Scientist: A lone tryptophan sits amid the glutamates and arginines of this site on a DUF4286 domain-containing protein from Planctomycetota. The binder is an antibody Fv.

Target: MGIDGLHLDPGDDRHRNTKCRIRRLMTYRYTVRAFFEHEGVADEWVRWLQEGHCREVLDGGARSAEILEIEDVENGFEVRYDFPDKAGFERYERTHAPSLREEGLARFPTERGITYERACGCVIHVEG

Starting binder: VH: QVQLVESGGGVVQPGRSLRLSCAASGFTFSSYNMHWVRQTPDRGLEWVAIISVVRNRQFYADSVKGRFTISRDNYKNTLYLQMNSLRAEDTAVYFCAREGFDKSSPRYFDYWGQGTLVTVSS VL: DIQMTQSPSTLSASVGDRVTITCRASQSISNYLAWYQQKPGKAPKLLIYKASTLHTGVPSRFSGSGSGTEFTLTISGLQPDDFVTYYCLQNYNGRTFGQGTKVEIK

Predicted starting complex, target first:
Amino acid sequence: MGIDGLHLDPGDDRHRNTKCRIRRLMTYRYTVRAFFEHEGVADEWVRWLQEGHCREVLDGGARSAEILEIEDVENGFEVRYDFPDKAGFERYERTHAPSLREEGLARFPTERGITYERACGCVIHVEG
Amino acid sequence: QVQLVESGGGVVQPGRSLRLSCAASGFTFSSYNMHWVRQTPDRGLEWVAIISVVRNRQFYADSVKGRFTISRDNYKNTLYLQMNSLRAEDTAVYFCAREGFDKSSPRYFDYWGQGTLVTVSS
Amino acid sequence: DIQMTQSPSTLSASVGDRVTITCRASQSISNYLAWYQQKPGKAPKLLIYKASTLHTGVPSRFSGSGSGTEFTLTISGLQPDDFVTYYCLQNYNGRTFGQGTKVEIK
């Protein structure tokens, strides 16, 4: 009558724990680039992001939002949103993004001389 | 109370320069885009220039581009318009205007000064 | 450039009348349209933005409608202080005013 648990470990919880740690380390980045024919529209777009829209994306689960002006591209901007993981981004896409995207496109449709590029992916390395 | 008070208007000859000022009070001046708008009896209202809080970027109407410079001093809560190479068609009442802020709406001029008259004549 | 055509240039009316002022854009501007009132010797005053939203403190007799290329300002029950000039402004791309409508007492 020992504490012999040879049958007590049929599943290897180490594999499950490894997957959990890996997922917790995988920041998921959503990037939007916008290119503008009109300087004033670009300014309005950046102001709109700064004055509320970035906060709304954070309220939707992003942990950071960064706006940059692209060098050597006239009126080119990029916004980077980092989510805790891909599942967090997918939840944002279901619960918050539809209304936020609708408002954004209503204000800043491509007819205002705007070209959008979007990308997303996992951050697989950070060096610091 | 939001207040905007223009000054510096006057009578000048063509080709000369003039600097307008707009003293702001009653709001956090540095948080707002600021504009100059001018008015004549025959052409009505015409937007002239904006200075944005985004890195103090400036944009101009084509009619004044290269001749006019908008600037601001956030310490003095003052907006400026430097007008060089003035022409007869620049004769107008010049208003400074504040761009309203509402993340759910388009930008609009919610407060204006009383205007200052610039007359460019020989 | 987006051109704004305002009509009529002048209209005559009496106190209590309902009047309508029209502004037409040379291309679609969605709802990026504001209406301003200007009394003689004064700066313009914002009445309506987003085509139909009343600015704070503006009496409910003022209303706006339209989207795209055709917009209207309606004043229901004109008051003595309403016999002044009205301007539309587009802010879709750049900023362009209409040429104005003067409302005169009949």

Colleague: Every structure and outcome here is computed, not measured. Numbering runs sequentially along each chain. H: and L: mark heavy and light residues, and target residues have no prefix. The reference is the best design so far.

Scientist: Does H:R107->K + L:Y32->R make the association less stable?

Colleague: Yes, it is predicted to be less stable, with no reliable pose. In the reference, H:R107 pairs with E51, and L:Y32 hydrogen-bonds to R112 and the target's R107 backbone. Another arginine beside those two may be repelled. We keep the start.

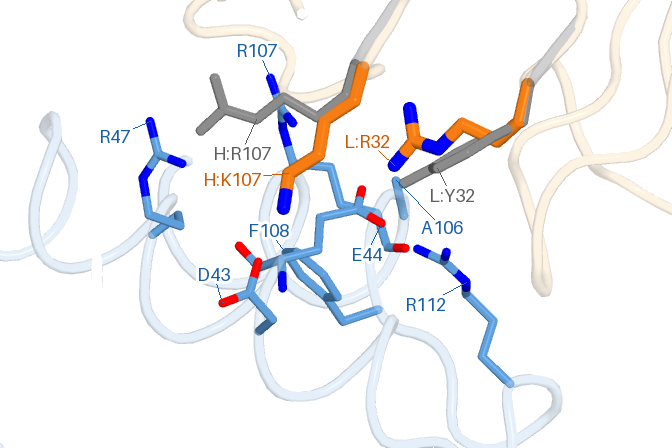
H:R107->K + L:Y32->R overlaid on the reference pose near R47, R107 and R112, with old side chains gray, new ones orange and target residues blue. Throughout, dashed lines are the polar contacts of just the one model drawn; a bond that most other predictions lack is treated as absent in the text.

Scientist: Does H:K103->Y + L:Y32->F + L:N93->V make a better or worse binder?

Colleague: A far better one, by prediction, and the new reference. In CDR-H3, H:Y103 trades a salt bridge with E56 for packing against W48, G52, H53, E56 and E103, plus hydrogen bonds to H53 and E103. L:F32 loses the hydroxyl's bonds but rests against R107 and R112, while L:V93 still touches H38. The added packing may help, though no swap is isolated.

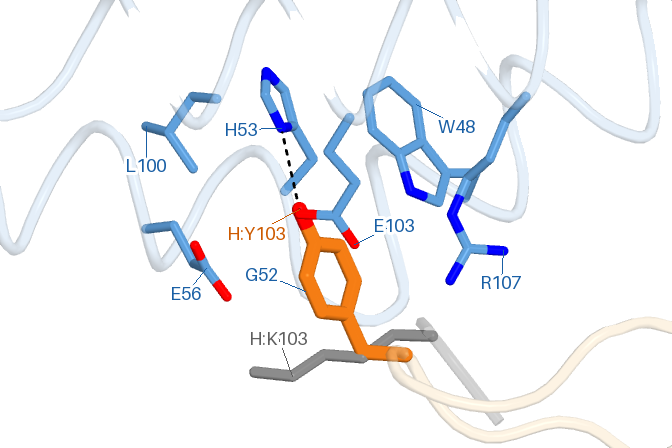
H:K103->Y among W48, H53, E56 and E103.

Scientist: What happens to binding with H:V53->L + H:V54->I + H:S105->T?

Colleague: Predicted binding deteriorates. In CDR-H2, H:L53 loses valine's contact with R47, and H:I54 reaches nothing new. H:T105 loses a faint touch on R107. Larger side chains may fit poorly against this helix.

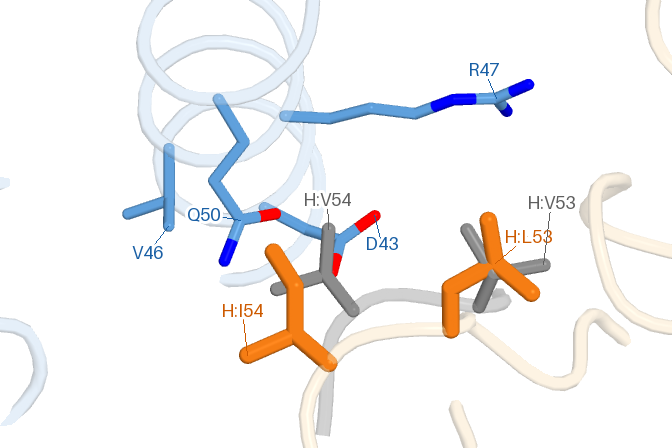
H:V53->L + H:V54->I beside D43, V46 and R47.

Scientist: Say what L:F32->V + L:Y92->Q does to the interaction.

Colleague: It loosens it greatly in the model, leaving no dependable pose. The reference rings flank R112, with L:Y92 also covering P109 and E111. Valine and glutamine probably cannot replace those flat surfaces.

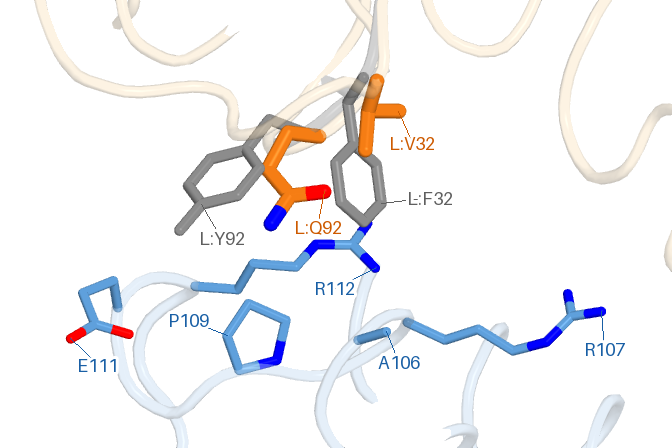
L:F32->V + L:Y92->Q overlaid on the reference pose near R107, P109 and R112.

Scientist: After H:R107->Y + L:F32->D, does binding go down?

Colleague: Yes, predicted binding falls sharply, and the placement is uncertain. Tyrosine cannot keep the salt bridge to E51. Aspartate offers the target's arginines an opposite charge but removes the ring lying against them, which may matter more.

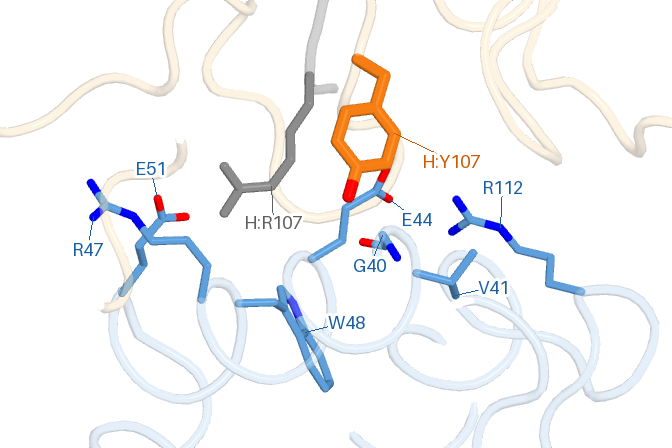
H:R107->Y overlaid on the reference pose near E44, R47 and E51.

Scientist: Does H:R55->Y + L:F32->D destabilize the complex?

Colleague: Yes, severely, according to the prediction, and no pose is trustworthy. H:R55 normally pairs with E69 and leans on F77. Both designs carrying L:D32 fare badly, which casts suspicion on it without clearing its partners.

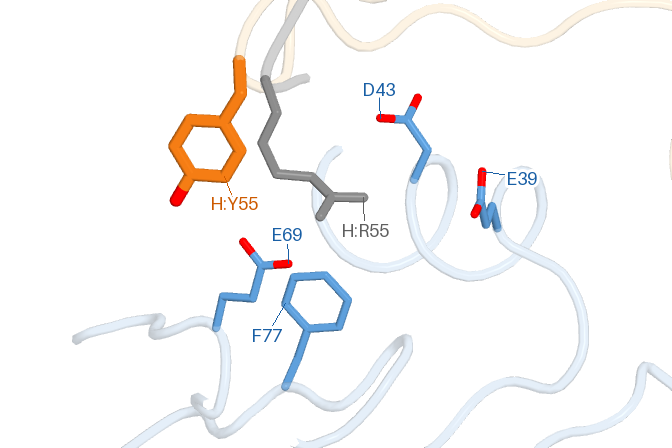
H:R55->Y near D43, E69 and F77.

Scientist: Is the binder better or worse with H:R55->E + H:D102->N + H:S105->H?

Colleague: It is predicted to be far worse, without a settled pose. Glutamate would face E69 with like charge, a plausible penalty. H:D102 and H:S105 have little target contact in the reference, so contacts say little about those swaps.

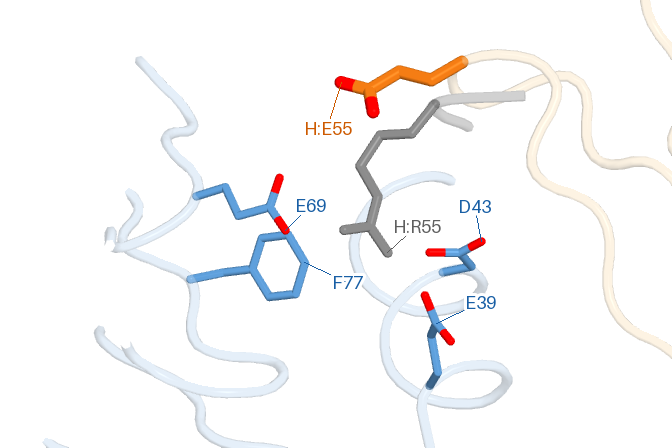
H:R55->E overlaid on the reference pose near D43 and E69.

Scientist: How does binding respond to H:R55->E + L:Y92->F + L:V93->N?

Colleague: It deteriorates greatly in the prediction, again with no reliable placement. L:F92 retains a ring, and L:N93 restores the starting residue beside H38. The repeated charge reversal near E69 is the likelier culprit.

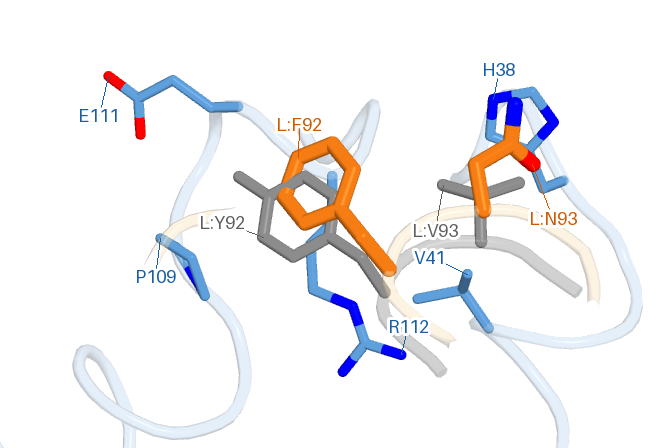
L:Y92->F + L:V93->N overlaid on the reference pose near H38, P109 and R112.

Scientist: Tell me what H:D102->H + L:Y92->L does.

Colleague: The modelled interaction loosens drastically, and the pose is unresolved. Leucine is hydrophobic but lacks the flat face that covers P109, E111 and R112. H:D102 has no stable target contact, though replacing it might disturb its loop.

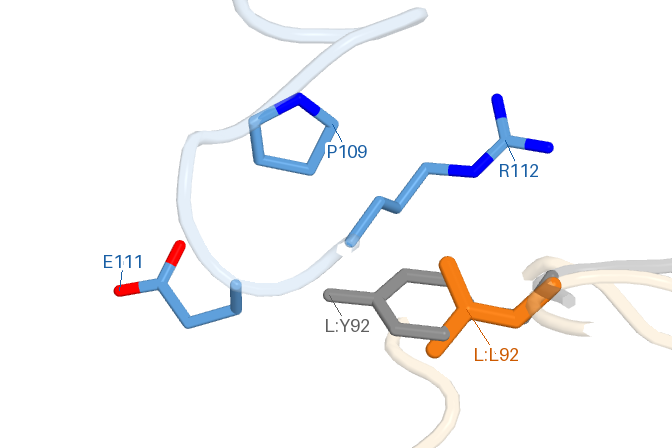
L:Y92->L overlaid on the reference pose near P109, E111 and R112.

Scientist: With H:R55->M + H:Y103->I + L:Y92->E, does binding drop?

Colleague: Yes, a steep drop is predicted, with no credible pose. The charge facing E69, the ring against W48 and the ring against R112 all go together, so blame cannot be assigned. The second design remains the reference.

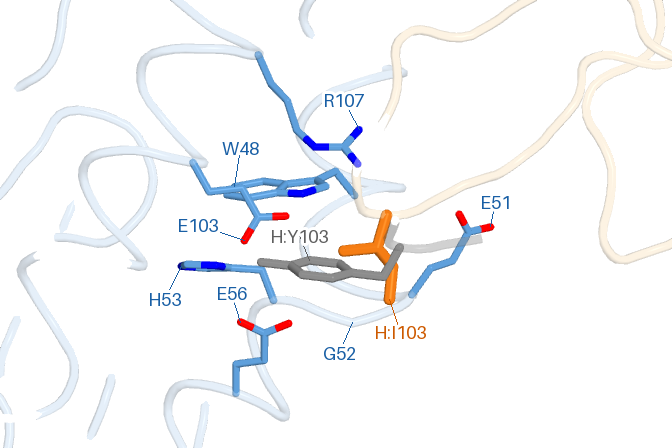
H:Y103->I near W48, H53 and E103.

Scientist: Does H:S104->E + L:Y92->F make the association less stable?

Colleague: No, it is predicted to be more stable, and both swaps carry forward. L:F92 preserves tyrosine's packing and backbone bond to R112, so the hydroxyl seems dispensable. Where serine only grazed R107, H:E104 makes a backbone hydrogen bond. It also approaches the like-charged E56 and E103, so contacts only partly explain the gain.

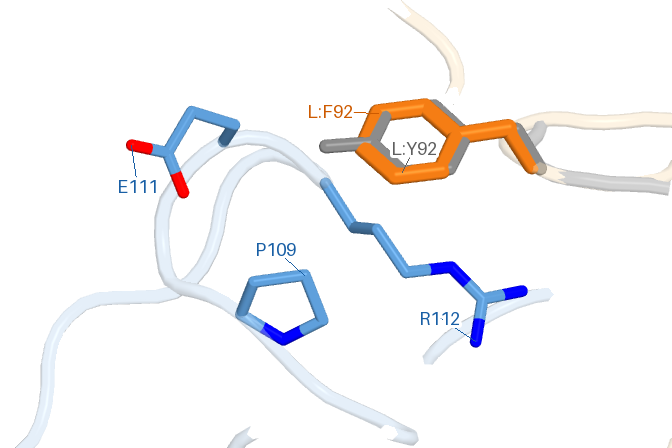
L:Y92->F against P109, E111 and R112.

Scientist: Better or worse with H:E104->S + H:S105->T?

Colleague: Worse, the prediction says. The backbone bond from H:104 to R107 disappears, H:T105 makes no lasting contact, and H:S52 loses its bond to D43. Perhaps these side chains affect how the loop presents its backbone.

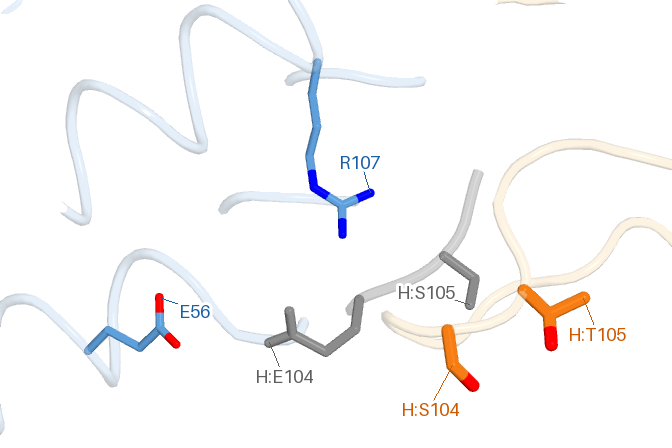
H:E104->S + H:S105->T near E56 and R107.

Scientist: What happens with H:S105->T + L:G94->Y?

Colleague: Binding is expected to deteriorate. L:Y94 adds packing and a hydrogen bond to G40, while H:T105 grazes R107 as serine does, so contacts do not explain the loss. Every design with H:T105 has fallen behind, though always with other swaps.

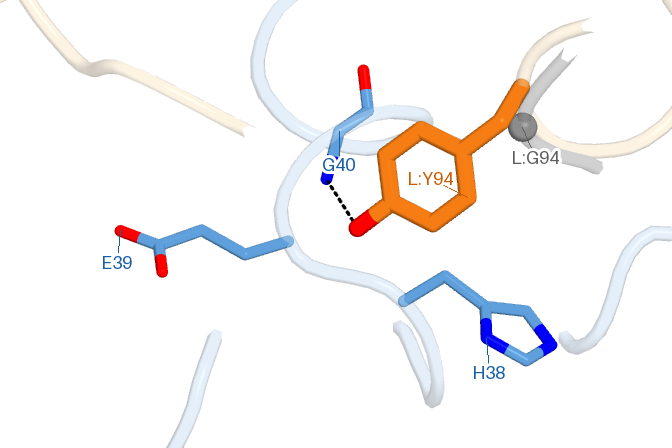
L:G94->Y beside H38, E39 and G40.

Scientist: Say what H:S52->L + H:S105->D does to the interaction.

Colleague: It loosens it in the model. H:L52 touches D43 but cannot make serine's hydrogen bond. H:V54 loses D43 and V46, and H:R55 loses E69, suggesting that the bulk displaces CDR-H2. H:D105 still only brushes R107.

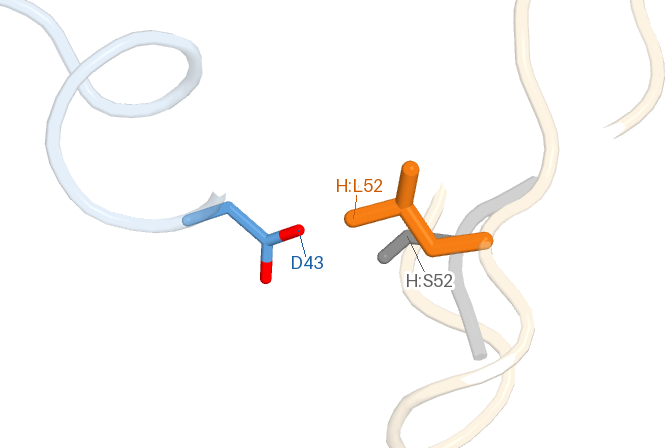
H:S52->L beside D43.

Scientist: After H:S31->K + H:R107->S, does binding go down?

Colleague: No, predicted binding goes up, making this the reference. H:K31 keeps serine's backbone bond to R47. H:S107 gives up the E51 salt bridge and merely skims E44, but it also removes a positive charge beside R47. That relief may help; the earlier lysine kept the charge, and tyrosine was bulky and came with L:D32.

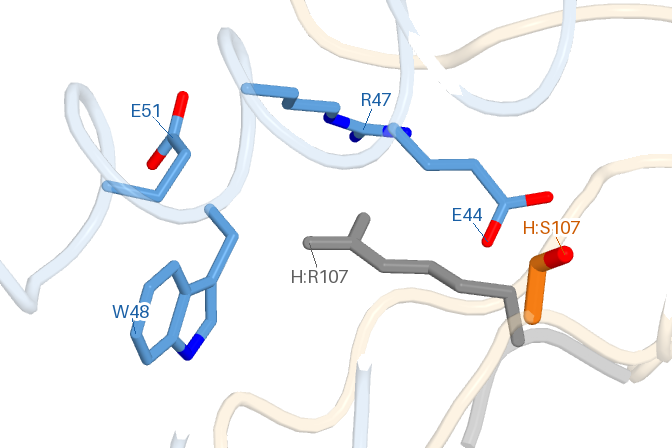
H:R107->S near E44, R47 and E51.

Scientist: Does H:R55->Q + H:Y103->S destabilize the association?

Colleague: No, predicted stability is about the same, and the reference stays. H:Q55 loses salt bridges to D43 and E69 and contact with F77. H:S103 loses packing on W48, G52 and H53 but keeps the backbone bond to R107. Contacts do not explain this tolerance, but neither original side chain appears essential here.

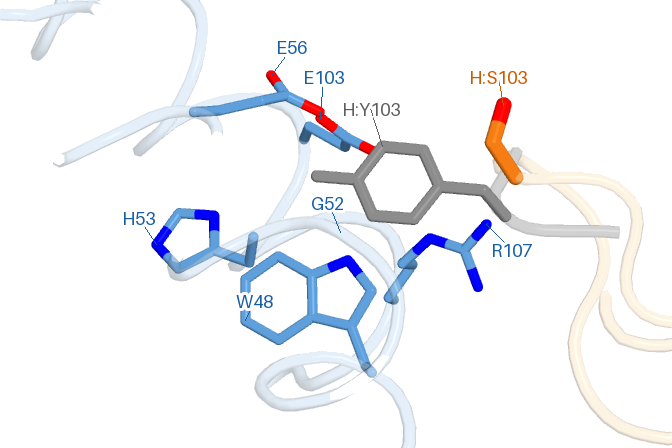
H:Y103->S near W48, H53 and R107.

Scientist: Does H:F59->L + L:F32->Y + L:N91->E give a better or worse binder?

Colleague: A worse one, as modelled. H:L59 keeps E39 but loses G40 and D43. L:Y32 regains its hydrogen bonds, and L:E91 keeps only the existing backbone bond to R112. The H:S52 bond to D43 and the H:E99 salt bridge to R47 vanish, so losses along that helix may outweigh the gains.

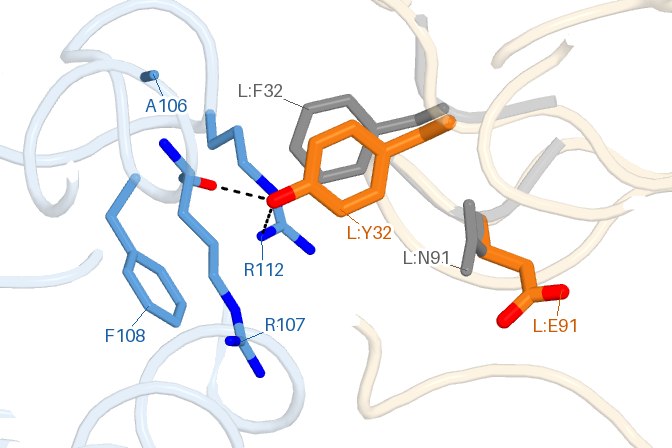
L:F32->Y + L:N91->E beside R107 and R112.

Scientist: Which design comes out best overall?

Colleague: The one carrying H:S31->K + H:K103->Y + H:S104->E + H:R107->S + L:Y32->F + L:Y92->F + L:N93->V. Its predicted binding is far better than the start's, with a confidently modelled interface.

Final binder: VH: QVQLVESGGGVVQPGRSLRLSCAASGFTFSKYNMHWVRQTPDRGLEWVAIISVVRNRQFYADSVKGRFTISRDNYKNTLYLQMNSLRAEDTAVYFCAREGFDYESPSYFDYWGQGTLVTVSS VL: DIQMTQSPSTLSASVGDRVTITCRASQSISNFLAWYQQKPGKAPKLLIYKASTLHTGVPSRFSGSGSGTEFTLTISGLQPDDFVTYYCLQNFVGRTFGQGTKVEIK

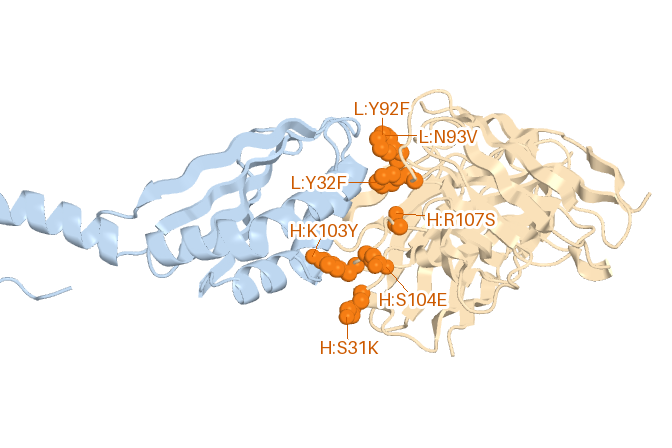
The final complex, target pale blue and binder pale orange, with changed side chains as orange spheres.

Scientist: What does this target want from a binder?

Colleague: The predictions favor aromatic rings at L:32 and L:92 around R112, with phenylalanine sufficient, and CDR-H3 backbone bonds to the target's R107. Along the helix bearing D43 and R47, they favor a small hydrogen-bonding H:S52, compact valines at H:53 and H:54, a ring at H:59, acidic H:E99 and a small neutral H:107. H:Y103 against W48 and H:R55 against E69 suit the site but seem replaceable.

They disfavor losing either light-chain ring, enlarging H:52 to H:54, an acid at H:55 and threonine at H:105. Because the swaps come in groups, each preference remains an inference.